# A nanobody interface on the BRCT domain of chicken DNA ligase 4

This site on the BRCT domain of chicken DNA ligase 4 posed a mixed chemical problem. Nonpolar helical side chains lay among loops bearing both acidic and basic residues, so a nanobody had to cover a greasy surface while accommodating charges of either sign. Every structure and binding effect described here was computed, with none measured.

Target sequence: CKLCIFRGNTIYVDYYAIINKPSTKIHGTRLSIRALELRFYGAKVVPLLEEGVSHVVIGEDHSRVKEMKALRRMFGKKFKIVSELWVTESVKEGVPKNETQFLI

Starting nanobody: QVQLQESGGGLVQPGGSLRLSCAASGFTFSDKLMYWVRQAPEKGLEWVSTIDGKSGNVYYKDSVKGRFTVSRDNAKNTLYLQMNSLKPEDAAQYYCAKLIITTTSSGKLELLPKYRGQGTQVTVSS

In silico complex, binder last:
């Protein structure tokens, strides 16, 4: 089921590093597209990071990696931090890719 | 109706100890993440610790690790925070909570309590 690629996942897309830098408007647009792709292919995309989130998607520049790892510890390590490439590659191949290749 | 009630705060000297309790009603936390957070005057909420109700694993803010211990009694639906070697920097209103995390317009992470009690005051003075 190609439209089910991300079924069962609750995902937070972290725009911060891209939205809050003036030179990164294109990156903010790109992460907004990732959120639309996630929703279209069956994920629940949430606006706030809370218990129940399975994945946090961050941009390729990885500017928030250290902060997100600290946050993951606060949440009992209940979510995976993945590169946005996990989204694009899964969509390209029509199947959910294993997160291991995209873990941050 | 979800209710959380913190107790056990008080005034201690530096180096002293306190044990905080959090009684919960309206839900069970045997399979939930629960949090201790604190708030000093004119400051935002600060994460202190997380307990995973299912696994029993506990995670601590680095500055309290080794001094604070979280435990629970599932039969009483109660969490505890044992605070040893208290420092003036630990003085705050302490809450047990369920958290939501968001980002501010400046990009900093902000902790928002989804549920919390009224809190219990910890004061550390010489």
């Amino acid at each position: 089921c190609k439209l089910c690629i991300f079924r069962g996942n609750t995902i937070y897309v972290d725009y911060y590093a891209i939205i809050n830098k003036p030179s990164t408007k294109i990156h903010g647009t790109r992460l907004s597209i990732r959120a639309l792709e996630l929703r279209f292919y069956g994920a629940k995309v949430v606006p706030l990071l809370e218990e129940g989130v399975s994945h946090v998607v961050i941009g390729e520049d990885h500017s928030r990696v250290k902060e997100m790892k600290a946050l993951r510890r606060m949440f009992g390590k209940k979510f995976k931090i993945v590169s946005e490439l996990w989204v694009t590659e899964s969509v390209k191949e029509g199947v959910p890719k294993n997160e291991t290749q995209f873990l941050i | 109706q979800v209710q959380l009630q913190e107790s056990g705060g008080g005034l201690v000297q530096p180096g002293g100890s306190l044990r905080l309790s959090c009684a919960a009603s309206g839900f069970t936390f045997s399979d939930k993440l629960m949090y201790w957070v604190r708030q000093a005057p004119e400051k935002g909420l600060e994460w202190v610790s997380t307990i995973d109700g299912k696994s029993g694993n506990v995670y601590y803010k680095d500055s309290v690790k080794g001094r604070f211990t979280v435990s629970r009694d599932n039969a009483k639906n109660t969490l505890y925070l044992q605070m040893n070697s208290l420092k003036p920097e630990d003085a705050a209103q302490y809450y047990c909570a369920k958290l939501i995390i968001t980002t501010t317009s400046s990009g900093k992470l902000e902790l928002l309590p989804k549920y919390r009690g009224q809190g219990t005051q910890v004061t550390v003075s010489s």

Numbering runs sequentially along each chain and follows no antibody scheme. All edits were in the binder, and each variant was built on and compared with the current lead, initially the starting nanobody.

## CDR1 and CDR2 against the charged loops

L33E was predicted to destabilize the complex greatly. In CDR1, L33 had rested against target E51, F75 and K78, with its backbone hydrogen-bonded to E51. The glutamate variant could not be placed reliably, probably because it put a negative charge beside E51 and removed nonpolar cover from F75.

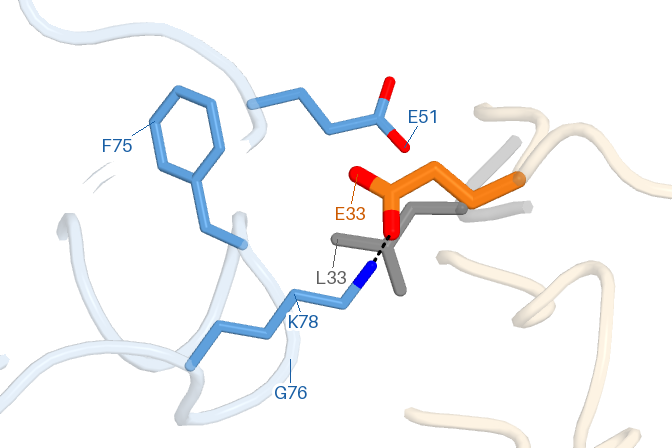
L33E is shown with the old side chain in gray, the new one in orange, and target E51, F75, G76 and K78 in blue. Each close-up shows one of several predicted models, with close polar atoms joined by dashes; only those that persist from model to model count as bonds in the text.

With L33D, predicted affinity also fell sharply, and no convincing binding mode emerged. Two acids of different length had now fared alike, suggesting that nearby target K78 could not compensate for losing leucine's packing.

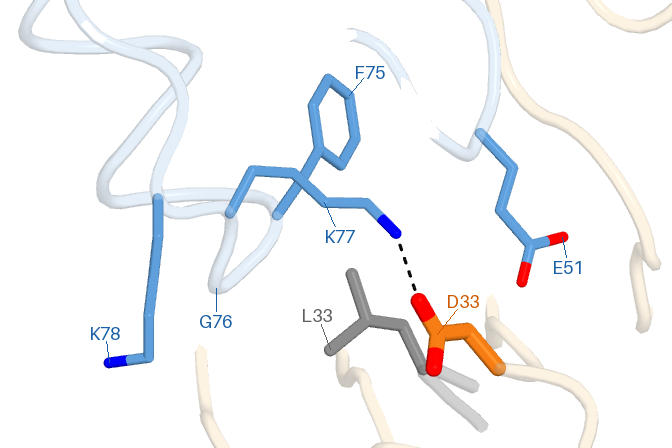
L33D is shown beside target E51, F75, K77 and K78.

Y59R made the nanobody far less likely to bind, by the model. This CDR2 tyrosine had lain against target G76 and K77, whereas the arginine variant had no dependable pose. A flat ring plausibly suited this lysine-bearing loop better than another positive charge.

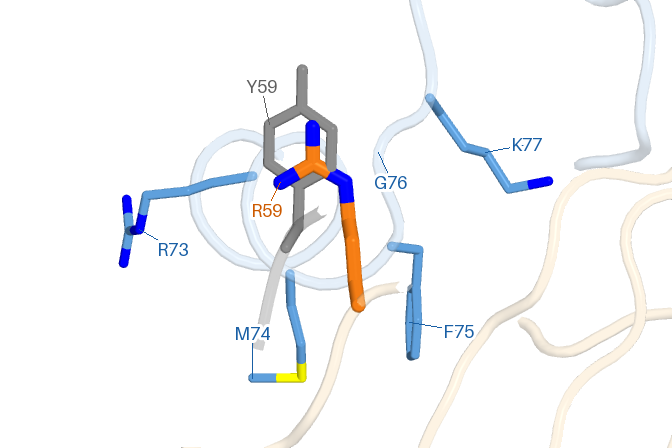
Y59R appears with the target stretch from R73 to K77.

## The CDR3 tip and the surroundings of target E51

Under S105L+S106W+G107Y, the modelled interaction became much weaker. In CDR3, S105 had grazed target N20, S106 had lacked a stable partner, and the G107 backbone had hydrogen-bonded to target R64. The variant's placement was uncertain. Three bulky residues may have crowded or reshaped the loop, but their effects could not be separated.

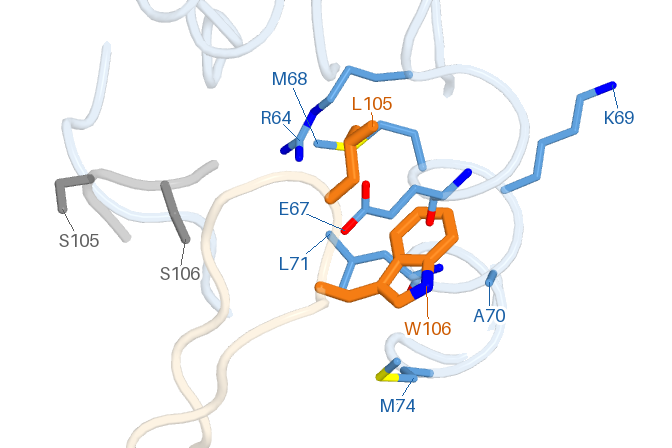
S105L and S106W are overlaid on the earlier pose near target R64, E67, M68 and L71.

K32H increased predicted affinity, and this variant became the current lead. The CDR1 lysine had only brushed target E51, and the histidine held no consistent contact in this model, so the contacts did not explain the gain.

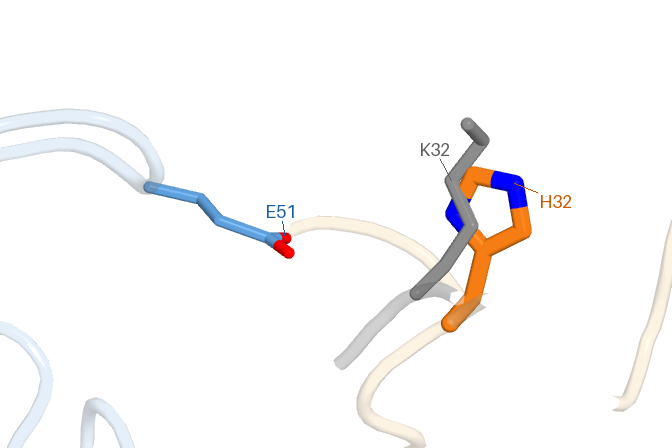
K32H is shown next to target E51.

Y35S+D52E+L99R was predicted to be strongly destabilizing. In CDR1, Y35 had lightly touched target E51, M74 and F75, while serine reached only M74. The salt bridge from CDR2 D52 to target K78 gave way to glancing contacts with G76 and K78, and CDR3 R99 merely skimmed target E50 and E51, where leucine had made no steady contact. Binder T104 gained hydrogen bonds to target D14 and R64, but binder L33 lost its packing against E51 and K78. The losses apparently outweighed the new bonds.

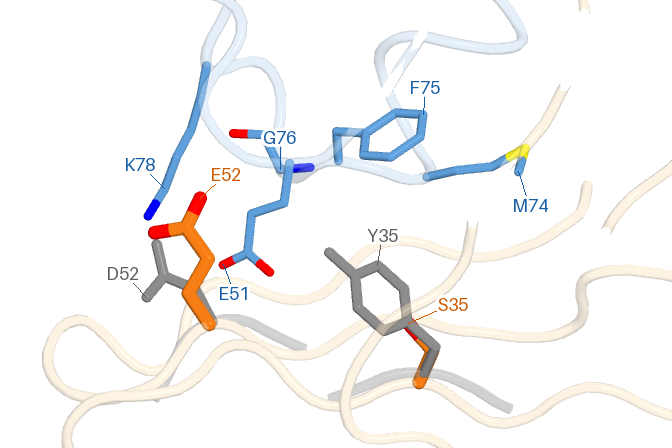
D52E and Y35S appear with target E51, M74, F75 and K78.

## CDR3 and CDR1 around the nonpolar patch

I100K decreased predicted affinity. The CDR3 isoleucine had made only marginal contact with target E50 and F75, and lysine both packed against E50 and formed a salt bridge to it. The ion pair may not have repaid the cost of removing water from the charges.

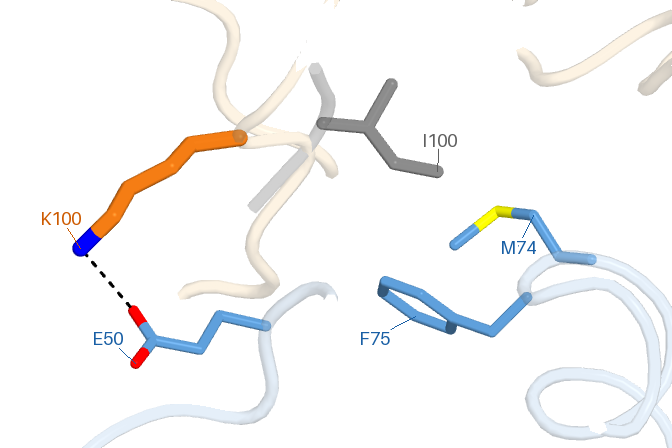
I100K is shown with target E50, M74 and F75.

L109F left the modelled interaction far weaker. CDR3 L109 had no persistent contact in the current lead, although it had met target R64, E67 and L71 in the starting design. Phenylalanine settled against target M74 and the binder shifted, hinting that the loop could not house the ring in its existing arrangement.

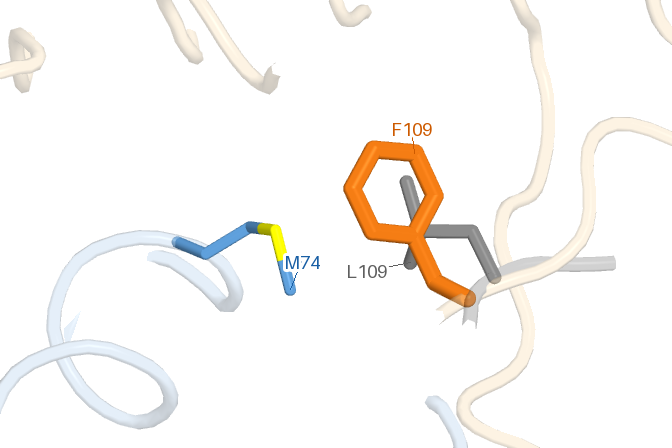
L109F is shown beside target M74.

By the model, L33Y+S105M+S106K was much less likely to bind. L33 had packed against target E51, F75 and K78, while both serines grazed target Y16, with S105 also brushing I19 and N20. No reliable complex was obtained. Tyrosine may have been too large for the leucine's space, though the CDR3 edits could also have been responsible.

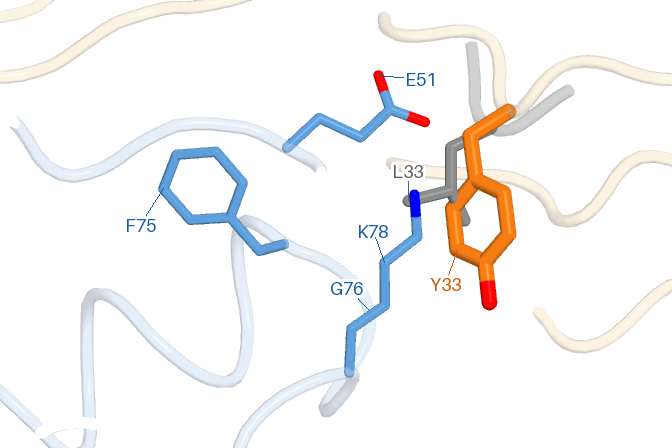
L33Y appears among target E51, F75, G76 and K78.

I100A+I101V+L109F was predicted to stabilize the complex, and these edits joined K32H in the current lead. A100 packed against target L48, replacing isoleucine's faint contacts with E50 and F75. Where I101 had only skimmed target L48 and L49, V101 formed a backbone-to-backbone hydrogen bond with L49 and rested on L71 and F75, contacts also seen in the starting design. F109 now lay against target R64, E67, M68 and L71. Elsewhere, binder Y35 gained packing on target F75, as did binder L111 on target M74.

Since L109F alone had sharply lowered predicted affinity, context mattered. Smaller side chains at 100 and 101 may have let CDR3 seat the ring against the helix, but no single edit could be credited.

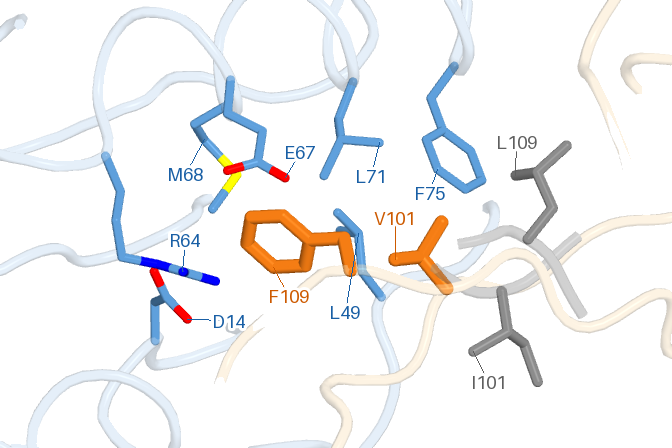
L109F and I101V are shown with target L49, R64, E67, M68, L71 and F75, with the old binder overlaid on the new pose.

## The CDR3 backbone and the flanking salt bridges

G107L brought a steep decrease in predicted affinity. Glycine had bonded through its backbone to target R64, and the leucine variant found no well-defined pose. The loop may have needed a backbone shape, or a close approach, that glycine allowed.

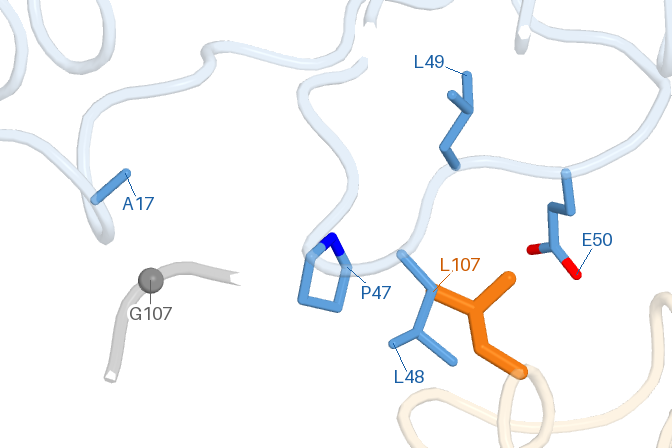
G107L is overlaid on the earlier pose, with target A17, P47, L48, L49 and E50 drawn.

L33I+V101Y+F109V greatly weakened the modelled interaction. It altered three packing positions at once: L33 at target E51, F75 and K78, V101 at L71 and F75, and F109 at R64, E67, M68 and L71. The resulting geometry was too uncertain to interpret. All three replacements were largely hydrophobic, which suggested that size and shape mattered too.

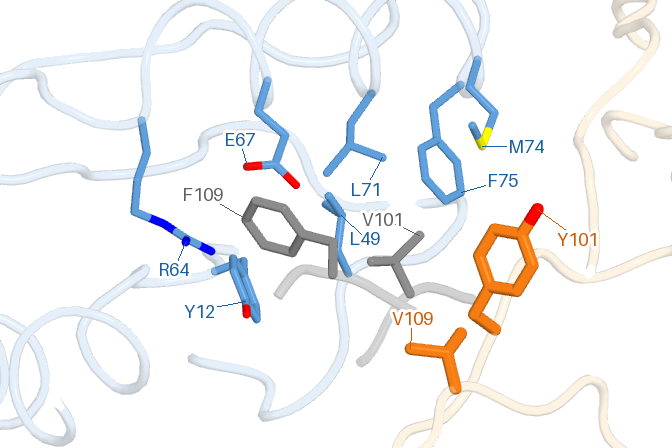
F109V and V101Y are superimposed on the earlier pose near target L49, R64, L71 and F75.

For L33M+D52E+K114I, the model made binding far less likely. Besides changing the packed leucine, the edits replaced two salt-bridging residues, D52 opposite target K78 and CDR3 K114 opposite target E50. With no trustworthy pose, the loss could not be apportioned.

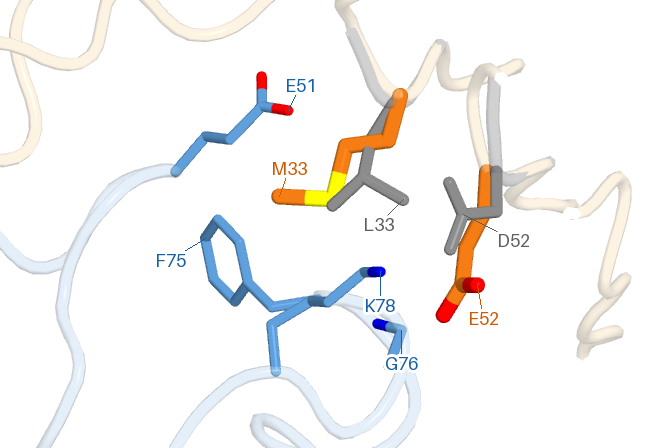
L33M and D52E are laid onto the earlier pose beside target E51, F75 and K78.

G107R+F109D+L111Y was predicted to destabilize the complex severely. The original residues had supplied the backbone bond to target R64, the ring against the helix and the packing on target M74, respectively. The variant's orientation remained unresolved. Aspartate facing target E67 and nonpolar M68 and L71 was one plausible liability, and arginine near R64 another.

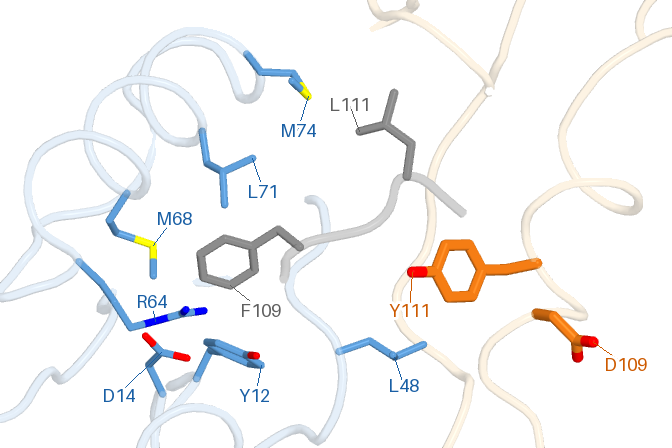
F109D and L111Y are overlaid on the earlier pose with target R64, M68, L71 and M74.

With K114I alone, predicted affinity dropped markedly. Isoleucine could not replace the lysine's salt bridge to target E50, and the nanobody no longer docked convincingly. This pointed to an important charge pair, and the edit could have sufficed to explain the result for L33M+D52E+K114I.

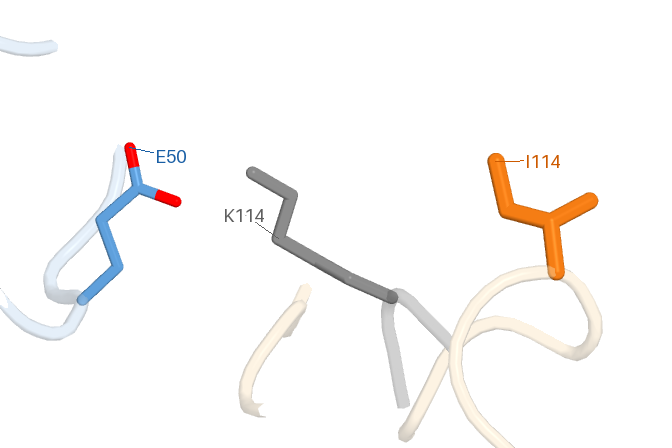
K114I is shown on the earlier pose with target E50.

T102W made the modelled interaction much weaker. This CDR3 threonine had scarcely touched target L48, yet the tryptophan variant could not be positioned with confidence. Its bulk may have disturbed the seating of neighbouring V101, although the contacts did not establish a cause.

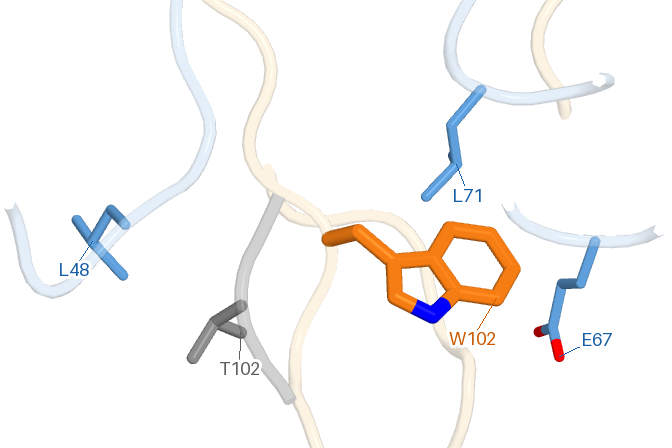
T102W is superimposed on the earlier pose near target L48, E67 and L71.

## The interface as a whole

The best design carried K32H+I100A+I101V+L109F. Its predicted affinity was far higher than that of the starting nanobody, and its interface was modelled with moderate confidence.

Final nanobody: QVQLQESGGGLVQPGGSLRLSCAASGFTFSDHLMYWVRQAPEKGLEWVSTIDGKSGNVYYKDSVKGRFTVSRDNAKNTLYLQMNSLKPEDAAQYYCAKLAVTTTSSGKFELLPKYRGQGTQVTVSS

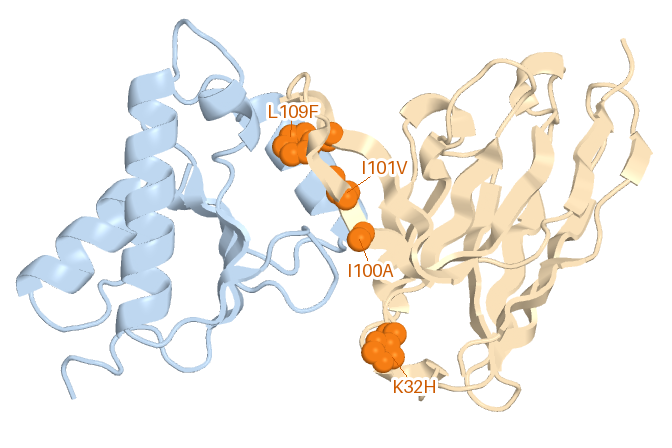
The whole final complex shows the target in pale blue, the binder in pale orange, and the side chains that differ from the start as orange spheres.

The predictions favored closely fitted nonpolar packing: binder L33 and Y35 on target F75, framework W47 and CDR3 L111 on target M74, and the combination of small A100, compact V101 and aromatic F109 across target L48, M68, L71 and F75. Complementary charges surrounded this core, with binder K114, K98 and D52 paired to target E50, E51 and K78, though only K114 was tested alone. Histidine was preferred to lysine at binder position 32, and it hydrogen-bonded to target E51 in the final model. The backbones of binder V101 and G107 tied CDR3 to target L49 and R64.

The predictions argued against acids at binder position 33, arginine in place of Y59, lysine at 100, loss of the K114 charge, and bulky residues at 102 or in place of G107. They also disfavored introducing F109 without the accompanying smaller side chains at 100 and 101.